Biochemist: The target is a DUF6968 family protein from Nocardia xishanensis, with this sequence: MSAIPGGVIASKGVAGDGREMFIEVDRPAEVDGGARCGFRIDGRGEWSVPGVDGLAALYAALLRVGELLAQAKAAAGHIRFAGPAERGVPMSAVEEAVIGVDGIVAGRAFEFDGREHTVWIGRPFAHENGSIMLCPFVVDDREQAVASGWDGIGALLTALRMISAWLCLPEDWPLTCPPLRADTTST

The starting design is a 92-residue minibinder: MTEEEKKEEYEERFELYSKYNLNELAKDFKKDKRAKRAYLRFVKVVLEENEELFKKYPELLDYFEEILKELVGEDEDVKEILKDYKEKIRKR

Structure prediction before any mutation:
């Protein structure tokens, strides 16, 4: 269907079942009654995972990727960055995800423990000096922070886990603490 | 790539990976209970996410411990987390 350039926000290459697999995760998309997050594993199929919003759909998709990798016994595979990553060769997509709202992947305004919070997570990008991926995120009025991962999928998951840790949220956030009844957002 | 080259690659990448994830939390570690809680929670995440790597390159776990000492100094909760983890991965 649509393998839209710019629709993929993270990818990972792993070895499993005697061959390599390439995983791509798409930007979550709003749909009637929530959101969906698509992903594909080259040579294996495509999936679409629902959630109450983009964050929930994204997280659920990342969990599903993990399940499928475990089933293929690919968990022992090495980590790959989006696209070829080489030692000693600069990689730079830094400016794209650090600047502006165009790099925002998903967000949520929600209440926990009597306090309101607003969080945003951005598109992963390659670290300029190394072979890791970075994922920007924002919690409330704090300055933008950056999580890291061995690849874009890992960086996204780490960003979600850092938000959860920073706010002391339940371990299953963002599947819990649903978005506030929005007055301006999802239409 | 040789085993030694892979190990060196992981050490370089792991240092960058760890410090990016922990530096901001480490700044408030001693003066903010929530920052300390988040730091410790994330230390556990790093350990879980990299278990296979630590099993293959045990020296990298020692290196991670050195990074944690650099960031927050000696801390009994960090030591306990690492002790429990080392016992876990050593056991079959």
């Amino acid at each position: 269907m649509s393998a839209i350039p710019g629709g993929v926000i993270a990818s990972k290459g792993v070895a499993g079942d005697g061959r390599e697999m390439f995983i791509e995760v798409d930007r979550p998309a709003e749909v009637d009654g929530g959101a969906r997050c698509g992903f594909r594993i080259d040579g294996r199929g495509e999936w679409s995972v629902p959630g109450v919003d983009g964050l929930a759909a994204l997280y659920a998709a990342l969990l599903r990727v993990g399940e499928l990798l475990a089933q293929a016994k690919a968990a022992a595979g090495h980590i790959r960055f989006a696209g070829p990553a080489e030692r000693g060769v600069p990689m730079s997509a830094v400016e794209e995800a650090v600047i502006g709202v165009d790099g925002i992947v998903a967000g949520r305004a929600f209440e926990f423990d009597g306090r309101e919070h607003t969080v945003w997570i951005g598109r992963p990008f390659a670290h300029e000096n190394g072979s890791i991926m970075l994922c920007p995120f924002v919690v409330d009025d704090r300055e933008q922070a950056v999580a890291s991962g061995w690849d874009g999928i890992g960086a996204l998951l780490t960003a979600l886990r850092m938000i959860s840790a920073w706010l002391c949220l339940p371990e299953d956030w963002p599947l819990t603490c649903p978005p506030l009844r929005a007055d301006t957002t999802s239409t | 790539m040789t085993e030694e080259e892979k190990k060196e690659e992981y050490e370089e990448r792991f240092e960058l990976y760890s410090k990016y994830n922990l530096n901001e939390l480490a700044k408030d570690f001693k003066k903010d209970k929530r920052a300390k809680r988040a730091y410790l929670r994330f230390v556990k995440v790093v350990l879980e996410e990299n278990e296979e790597l630590f099993k293959k390159y045990p020296e990298l776990l020692d290196y991670f411990e050195e990074i944690l000492k650099e960031l927050v100094g000696e801390d009994e909760d960090v030591k306990e987390i690492l002790k429990d983890y080392k016992e876990k991965i050593r056991k079959r």

How does it sit?

Structural biologist: Its first helix lies across target Ser148, Gly149 and Trp150, reaching the loop around His127 and Ile132. Its second runs along the target helix bearing Arg161, Met162 and Trp166. All structures and binding effects here are computed and would need experimental confirmation.

Biochemist: Does the first candidate, p.Asp32Ser, weaken or strengthen binding?

Structural biologist: Strengthens it, in the prediction. Neither side chain at this binder loop position touches the target steadily. Binder Asn21 gains target Met162 while binder Ala38 loses target Ala165, but the contacts offer no clear explanation. This becomes the reference, the design we build on and compare against.

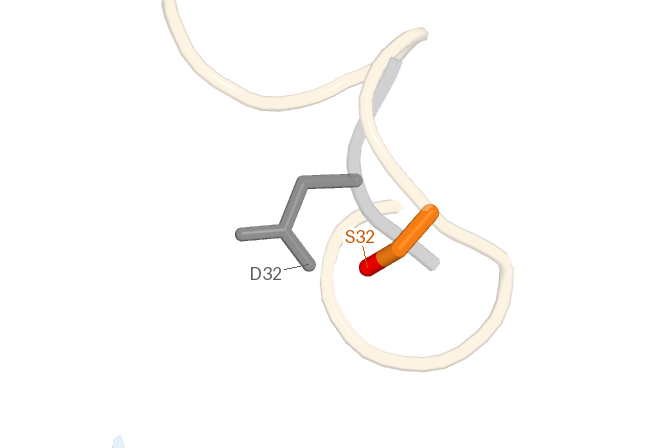
The p.Asp32Ser site, with no target residue near enough to draw; close-ups show old side chains gray, new ones orange and target residues blue. Throughout, dashed lines are the polar contacts of just the one model drawn; the text counts only contacts that most of the models share.

Biochemist: If p.Tyr17Ile were adopted, would it be worth keeping?

Structural biologist: Not especially; predicted binding barely changes. In the first helix, isoleucine keeps tyrosine's backbone hydrogen bond to target Ser148 and its packing against Gly149 and Trp150, trading Ser148 packing for Ile132. The ring seems dispensable. The reference stands.

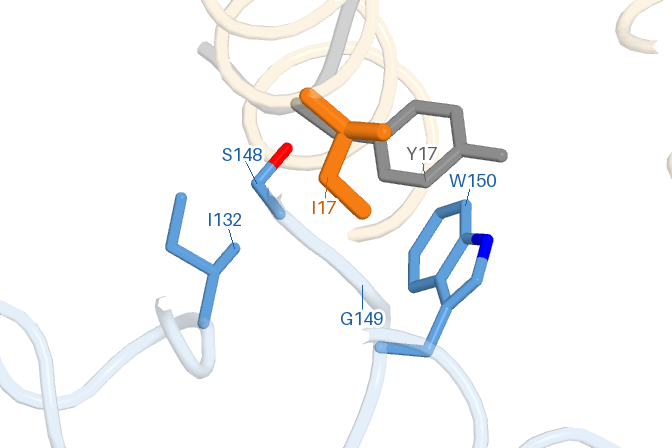
Mutation p.Tyr17Ile beside target Ile132, Ser148, Gly149 and Trp150.

Biochemist: Does p.Asp28Tyr/p.Phe42Lys/p.Glu52Arg reduce binding?

Structural biologist: Yes, predicted binding falls sharply, and no reliable arrangement of the complex emerges. In the reference, binder Asp28 and Glu52 form salt bridges with target Arg142 and Lys73, while Phe42, in the second helix, rests against target Thr158, Arg161, Met162 and Ala165. Lysine on that largely nonpolar patch could be costly, as could losing the acids, but the effects are inseparable. We keep none.

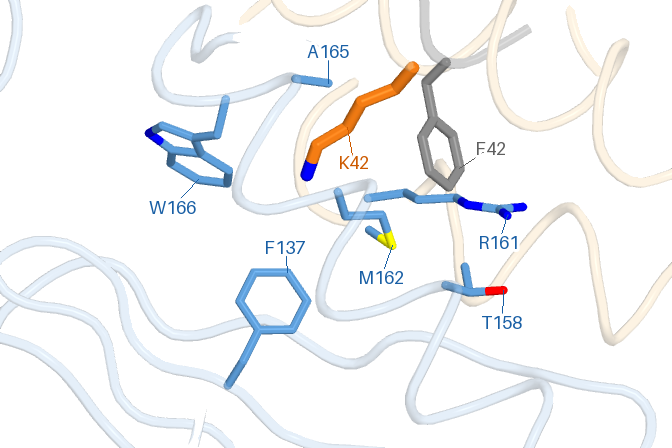
Mutation p.Phe42Lys with target Phe137, Thr158, Arg161, Met162, Ala165 and Trp166.

Biochemist: How does p.Leu53Lys look for binding?

Structural biologist: Poor; modelled binding deteriorates. Leucine in the second helix only grazes target Trp150. Lysine lies against it, but binder Glu52 loses its salt bridge to target Lys73. That loss, or a charge in nonpolar surroundings, may outweigh the added contact. Leucine stays.

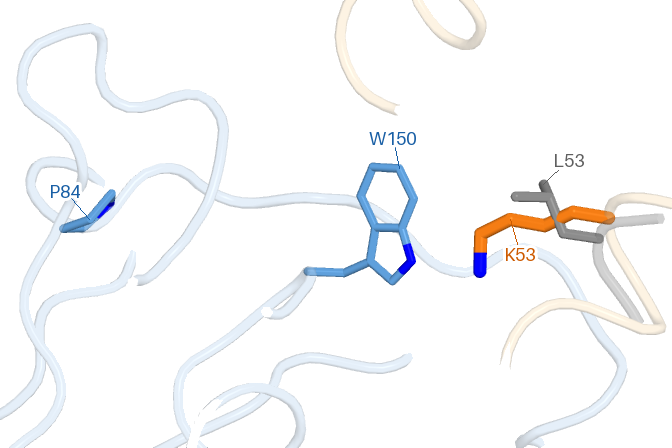
Mutation p.Leu53Lys near target Pro84 and Trp150.

Biochemist: Does p.Asp28Gly weaken or strengthen binding?

Structural biologist: Neither; the prediction is steady. Glycine gives up the first helix's salt bridge to target Arg142 and makes no lasting contact. The pair apparently contributes little, as is common when water competes for charges. The reference is unchanged.

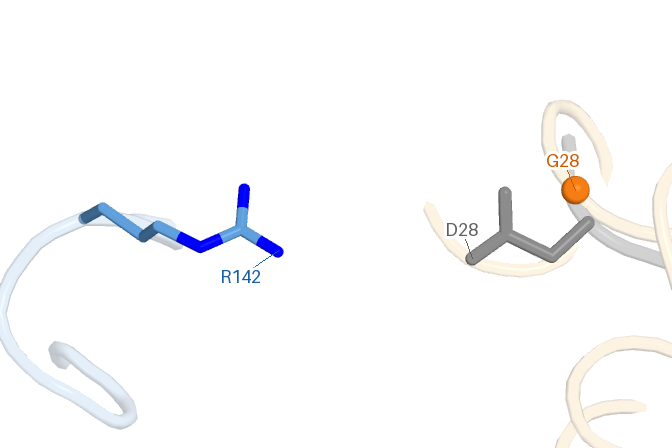
Mutation p.Asp28Gly with target Arg142.

Biochemist: Would p.Tyr17Leu/p.Leu25Phe be worth keeping?

Structural biologist: Yes, computed binding improves. Leu17 preserves tyrosine's contacts and adds target Ile132. Further along the first helix, Leu25 touches only target Trp166, whereas Phe25 also covers Met162 and Ala165. Binder Tyr10 picks up target Trp150 too. Broader nonpolar coverage plausibly helps, though this candidate cannot apportion the credit. Both mutations enter the reference.

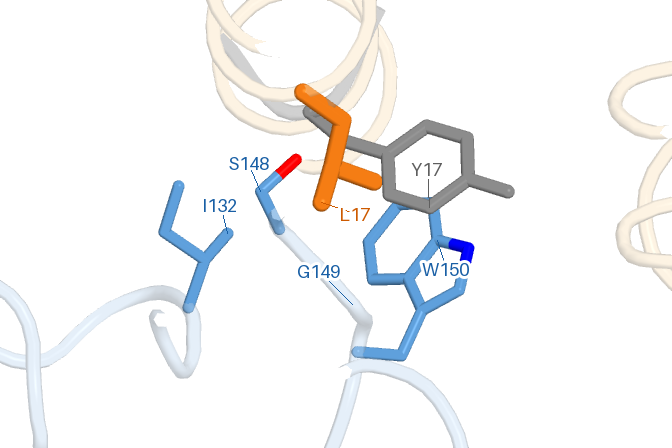
Mutation p.Tyr17Leu against target Ile132, Ser148, Gly149 and Trp150.

Biochemist: Does p.Tyr20Ala reduce binding?

Structural biologist: Yes, the prediction shows a decline. This first-helix tyrosine hydrogen-bonds to target His127 and nestles against it, Ile132, Leu134, Val146 and Ser148. Alanine merely brushes the last two. Binder Glu24 gains target Met162, but that seems insufficient to replace a large ring with a polar tip. Tyrosine stays.

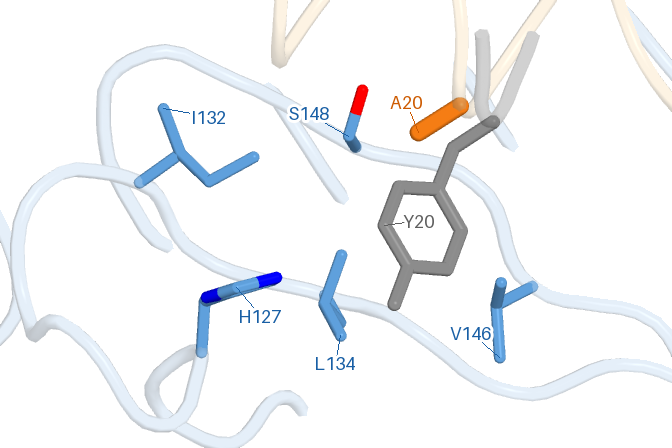
Mutation p.Tyr20Ala among target His127, Ile132, Leu134, Val146 and Ser148.

Biochemist: How does p.Asn21Ser/p.Val45Asp/p.Glu49Asn look?

Structural biologist: Very poor; predicted binding drops steeply. Ser21 retains asparagine's hydrogen bonds to target Ser148 but loses its packing there and on Met162. In the second helix, Asp45 replaces valine's packing on target Arg161 with a salt bridge. Asn49 hardly reaches Arg161, losing glutamate's bridge to it and hydrogen bond to target Thr158. Binder Tyr20 and Arg41 also shed contacts. A looser overall fit may be responsible, with no single culprit identifiable. The reference stands.

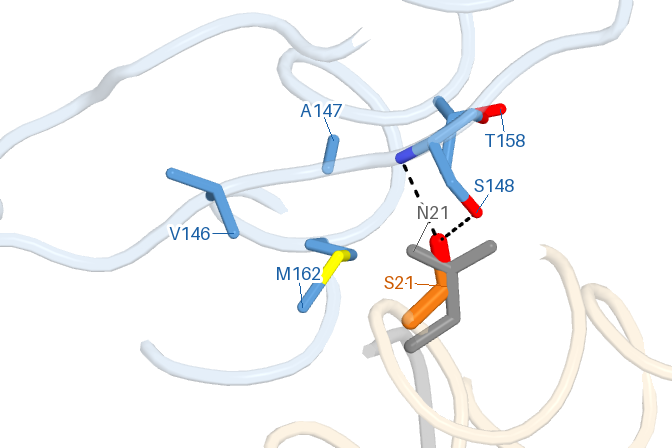
Mutation p.Asn21Ser with target Val146, Ala147, Ser148, Thr158 and Met162.

Biochemist: Does p.Glu24Pro/p.Lys44Arg/p.Glu49Gln weaken or strengthen binding?

Structural biologist: It is predicted to strengthen it. Glu24 touches target Trp166; proline, despite its tendency to disrupt helices, sits against both Trp166 and Met162. Neither residue at binder position 44 engages the target steadily. Gln49 keeps the hydrogen bond to target Thr158 without the Arg161 salt bridge, and binder Phe42 loses Thr158. Replacing acids beside nonpolar surface may help, but no mutation is isolated. All three carry forward.

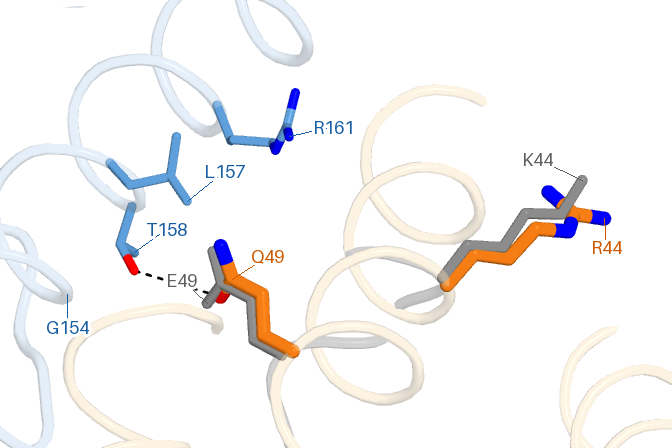
Mutations p.Glu49Gln and p.Lys44Arg with target Gly154, Leu157, Thr158 and Arg161.

Biochemist: If p.Phe42Met were adopted, would it be worth keeping?

Structural biologist: Yes, modelled binding improves. Methionine meets the same target residues as phenylalanine: Arg161, Met162 and Ala165. Binder Arg41 gains packing on target Ser164, while binder Leu17 loses target Ile132. A flexible, unbranched chain may settle better here, although the contacts alone don't establish that. This is the new reference.

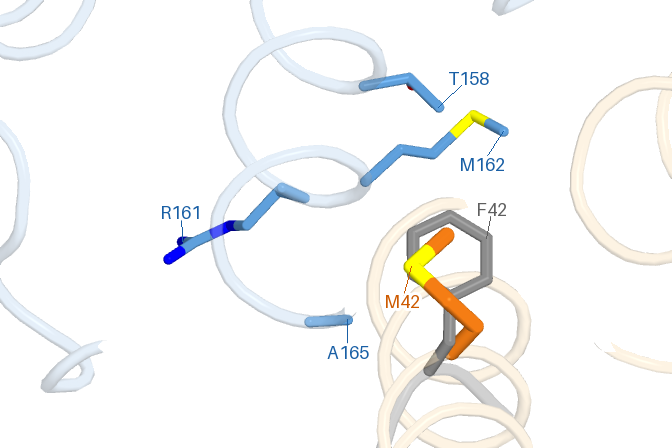
Mutation p.Phe42Met against target Thr158, Arg161, Met162 and Ala165.

Biochemist: Does p.Tyr10Lys/p.Leu16Met/p.Met42Leu reduce binding?

Structural biologist: Yes, greatly, by the prediction. In the first helix, Tyr10 touches target Ala85 and hydrogen-bonds to Glu86; lysine loses both and only skims Trp150. Met16 keeps leucine's contacts with target His127 and Ile132. Leu42 loses target Arg161. Binder Gln49 gains target Leu157, but binder Pro24 leaves target Met162 and Trp166, and binder Phe25 leaves Ala165. These scattered losses may add up, though I cannot blame one mutation. None is retained.

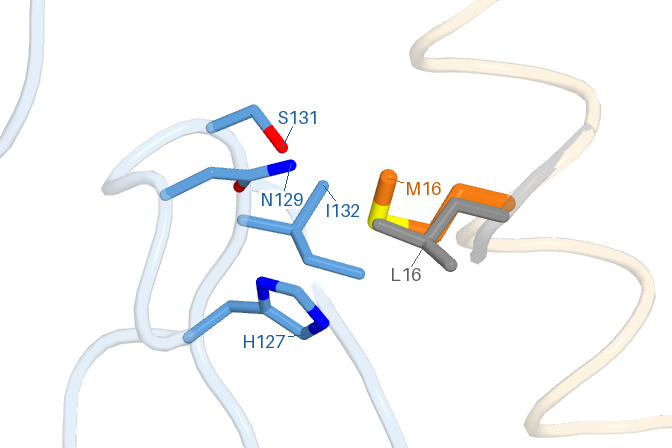
Mutation p.Leu16Met beside target His127, Asn129, Ser131 and Ile132.

Biochemist: How does p.Arg41Lys look for binding?

Structural biologist: Unremarkable, with predicted binding about level. Lysine in the second helix keeps the hydrogen bond to target Ser164 and contact with Ala165, but lacks arginine's packing on Ser164 and bond to the Leu169 backbone. Either long, basic residue appears adequate. Arginine remains.

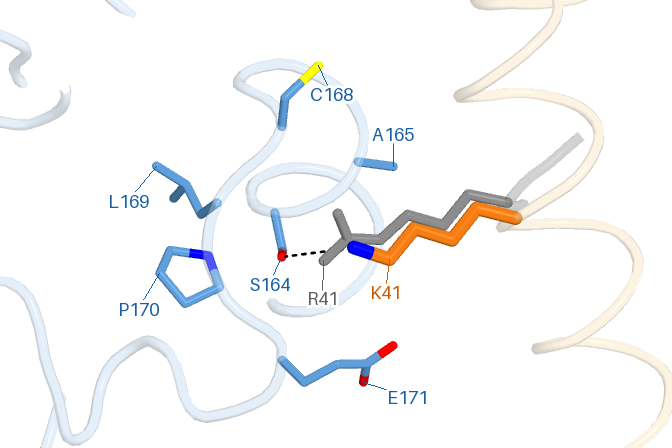
Mutation p.Arg41Lys near target Ser164, Ala165 and Cys168 through Glu171.

Biochemist: Does p.Lys56Gln weaken or strengthen binding?

Structural biologist: Neither, in the model. This second-helix lysine just grazes target Glu86, and glutamine is equally tentative with Ile79, Arg80 and Phe81. The position looks peripheral, and the reference stands.

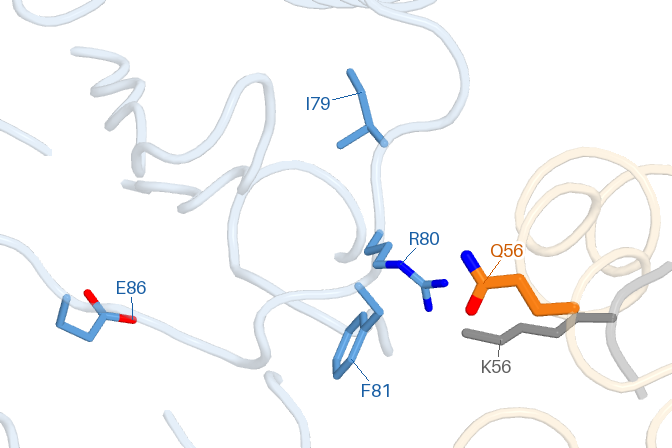
Mutation p.Lys56Gln with target Ile79, Arg80, Phe81 and Glu86.

Biochemist: Would going back with p.Leu17Tyr be worthwhile?

Structural biologist: Not especially; computed binding hardly moves. Both residues meet target Ser148, Gly149 and Trp150 and make the same backbone hydrogen bond, though binder Phe25 loses target Ala165 and binder Leu53 loses Trp150. This hints that Phe25 drove the earlier paired gain, although the surrounding sequence now differs. Leucine stays.

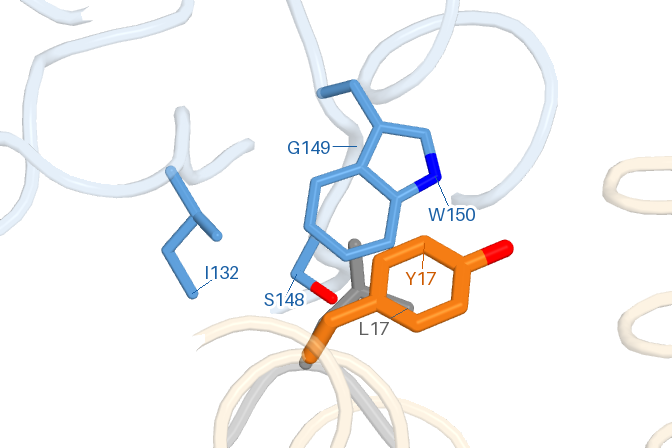
Mutation p.Leu17Tyr against target Ile132, Ser148, Gly149 and Trp150.

Biochemist: Does p.Pro24Met reduce binding?

Structural biologist: No, predicted binding holds. Methionine keeps target Trp166 and exchanges Met162 for Phe137. One nonpolar contact seems to substitute for another, so proline's rigidity looks unnecessary. The reference is unchanged.

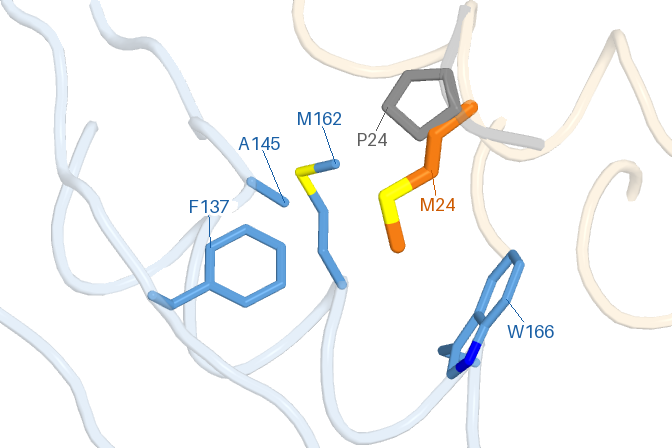
Mutation p.Pro24Met among target Phe137, Ala145, Met162 and Trp166.

Biochemist: Which design is best overall?

Structural biologist: The one carrying p.Tyr17Leu/p.Glu24Pro/p.Leu25Phe/p.Asp32Ser/p.Phe42Met/p.Lys44Arg/p.Glu49Gln. It is predicted to bind far better than the start, with a confidently modelled interface.

Its sequence is: MTEEEKKEEYEERFELLSKYNLNPFAKDFKKSKRAKRAYLRMVRVVLEQNEELFKKYPELLDYFEEILKELVGEDEDVKEILKDYKEKIRKR

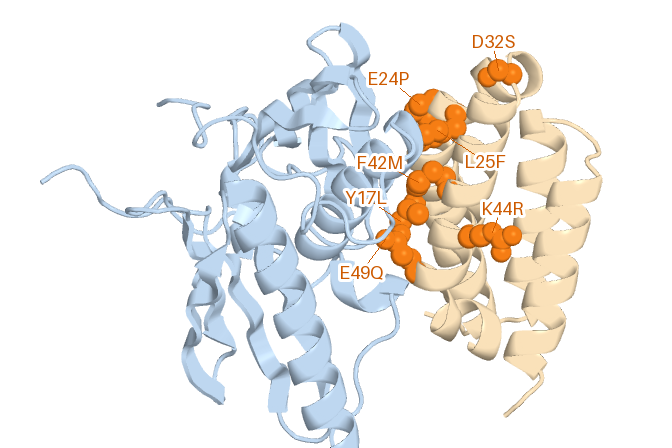
The final complex, with the target pale blue, the binder pale orange and side chains differing from the start as orange spheres.

Biochemist: What does this target want from a binder?

Structural biologist: The predictions favor nonpolar coverage of target Met162, Ala165 and Trp166: methionine over phenylalanine at binder position 42, probably phenylalanine at 25, and proline or methionine at 24. Binder Tyr20 suits the patch around target His127, while leucine, isoleucine or tyrosine can serve at 17 beside target Trp150.

Among polar contacts, the favored design has binder Asn21 bonding to target Ser148, Gln49 to target Thr158 and Tyr10 to target Glu86, though none is tested alone. Arginine or lysine at binder position 41 serves target Ser164. Serine is preferred to aspartate at 32, for unclear reasons.

The predictions argue against shrinking binder Tyr20 to alanine or putting lysine at 53. Charges at 42 and 45 and the loss of Tyr10 are suspect, but only from combined mutations. Overall, they favor close packing, and an extra salt bridge is no assurance of improvement.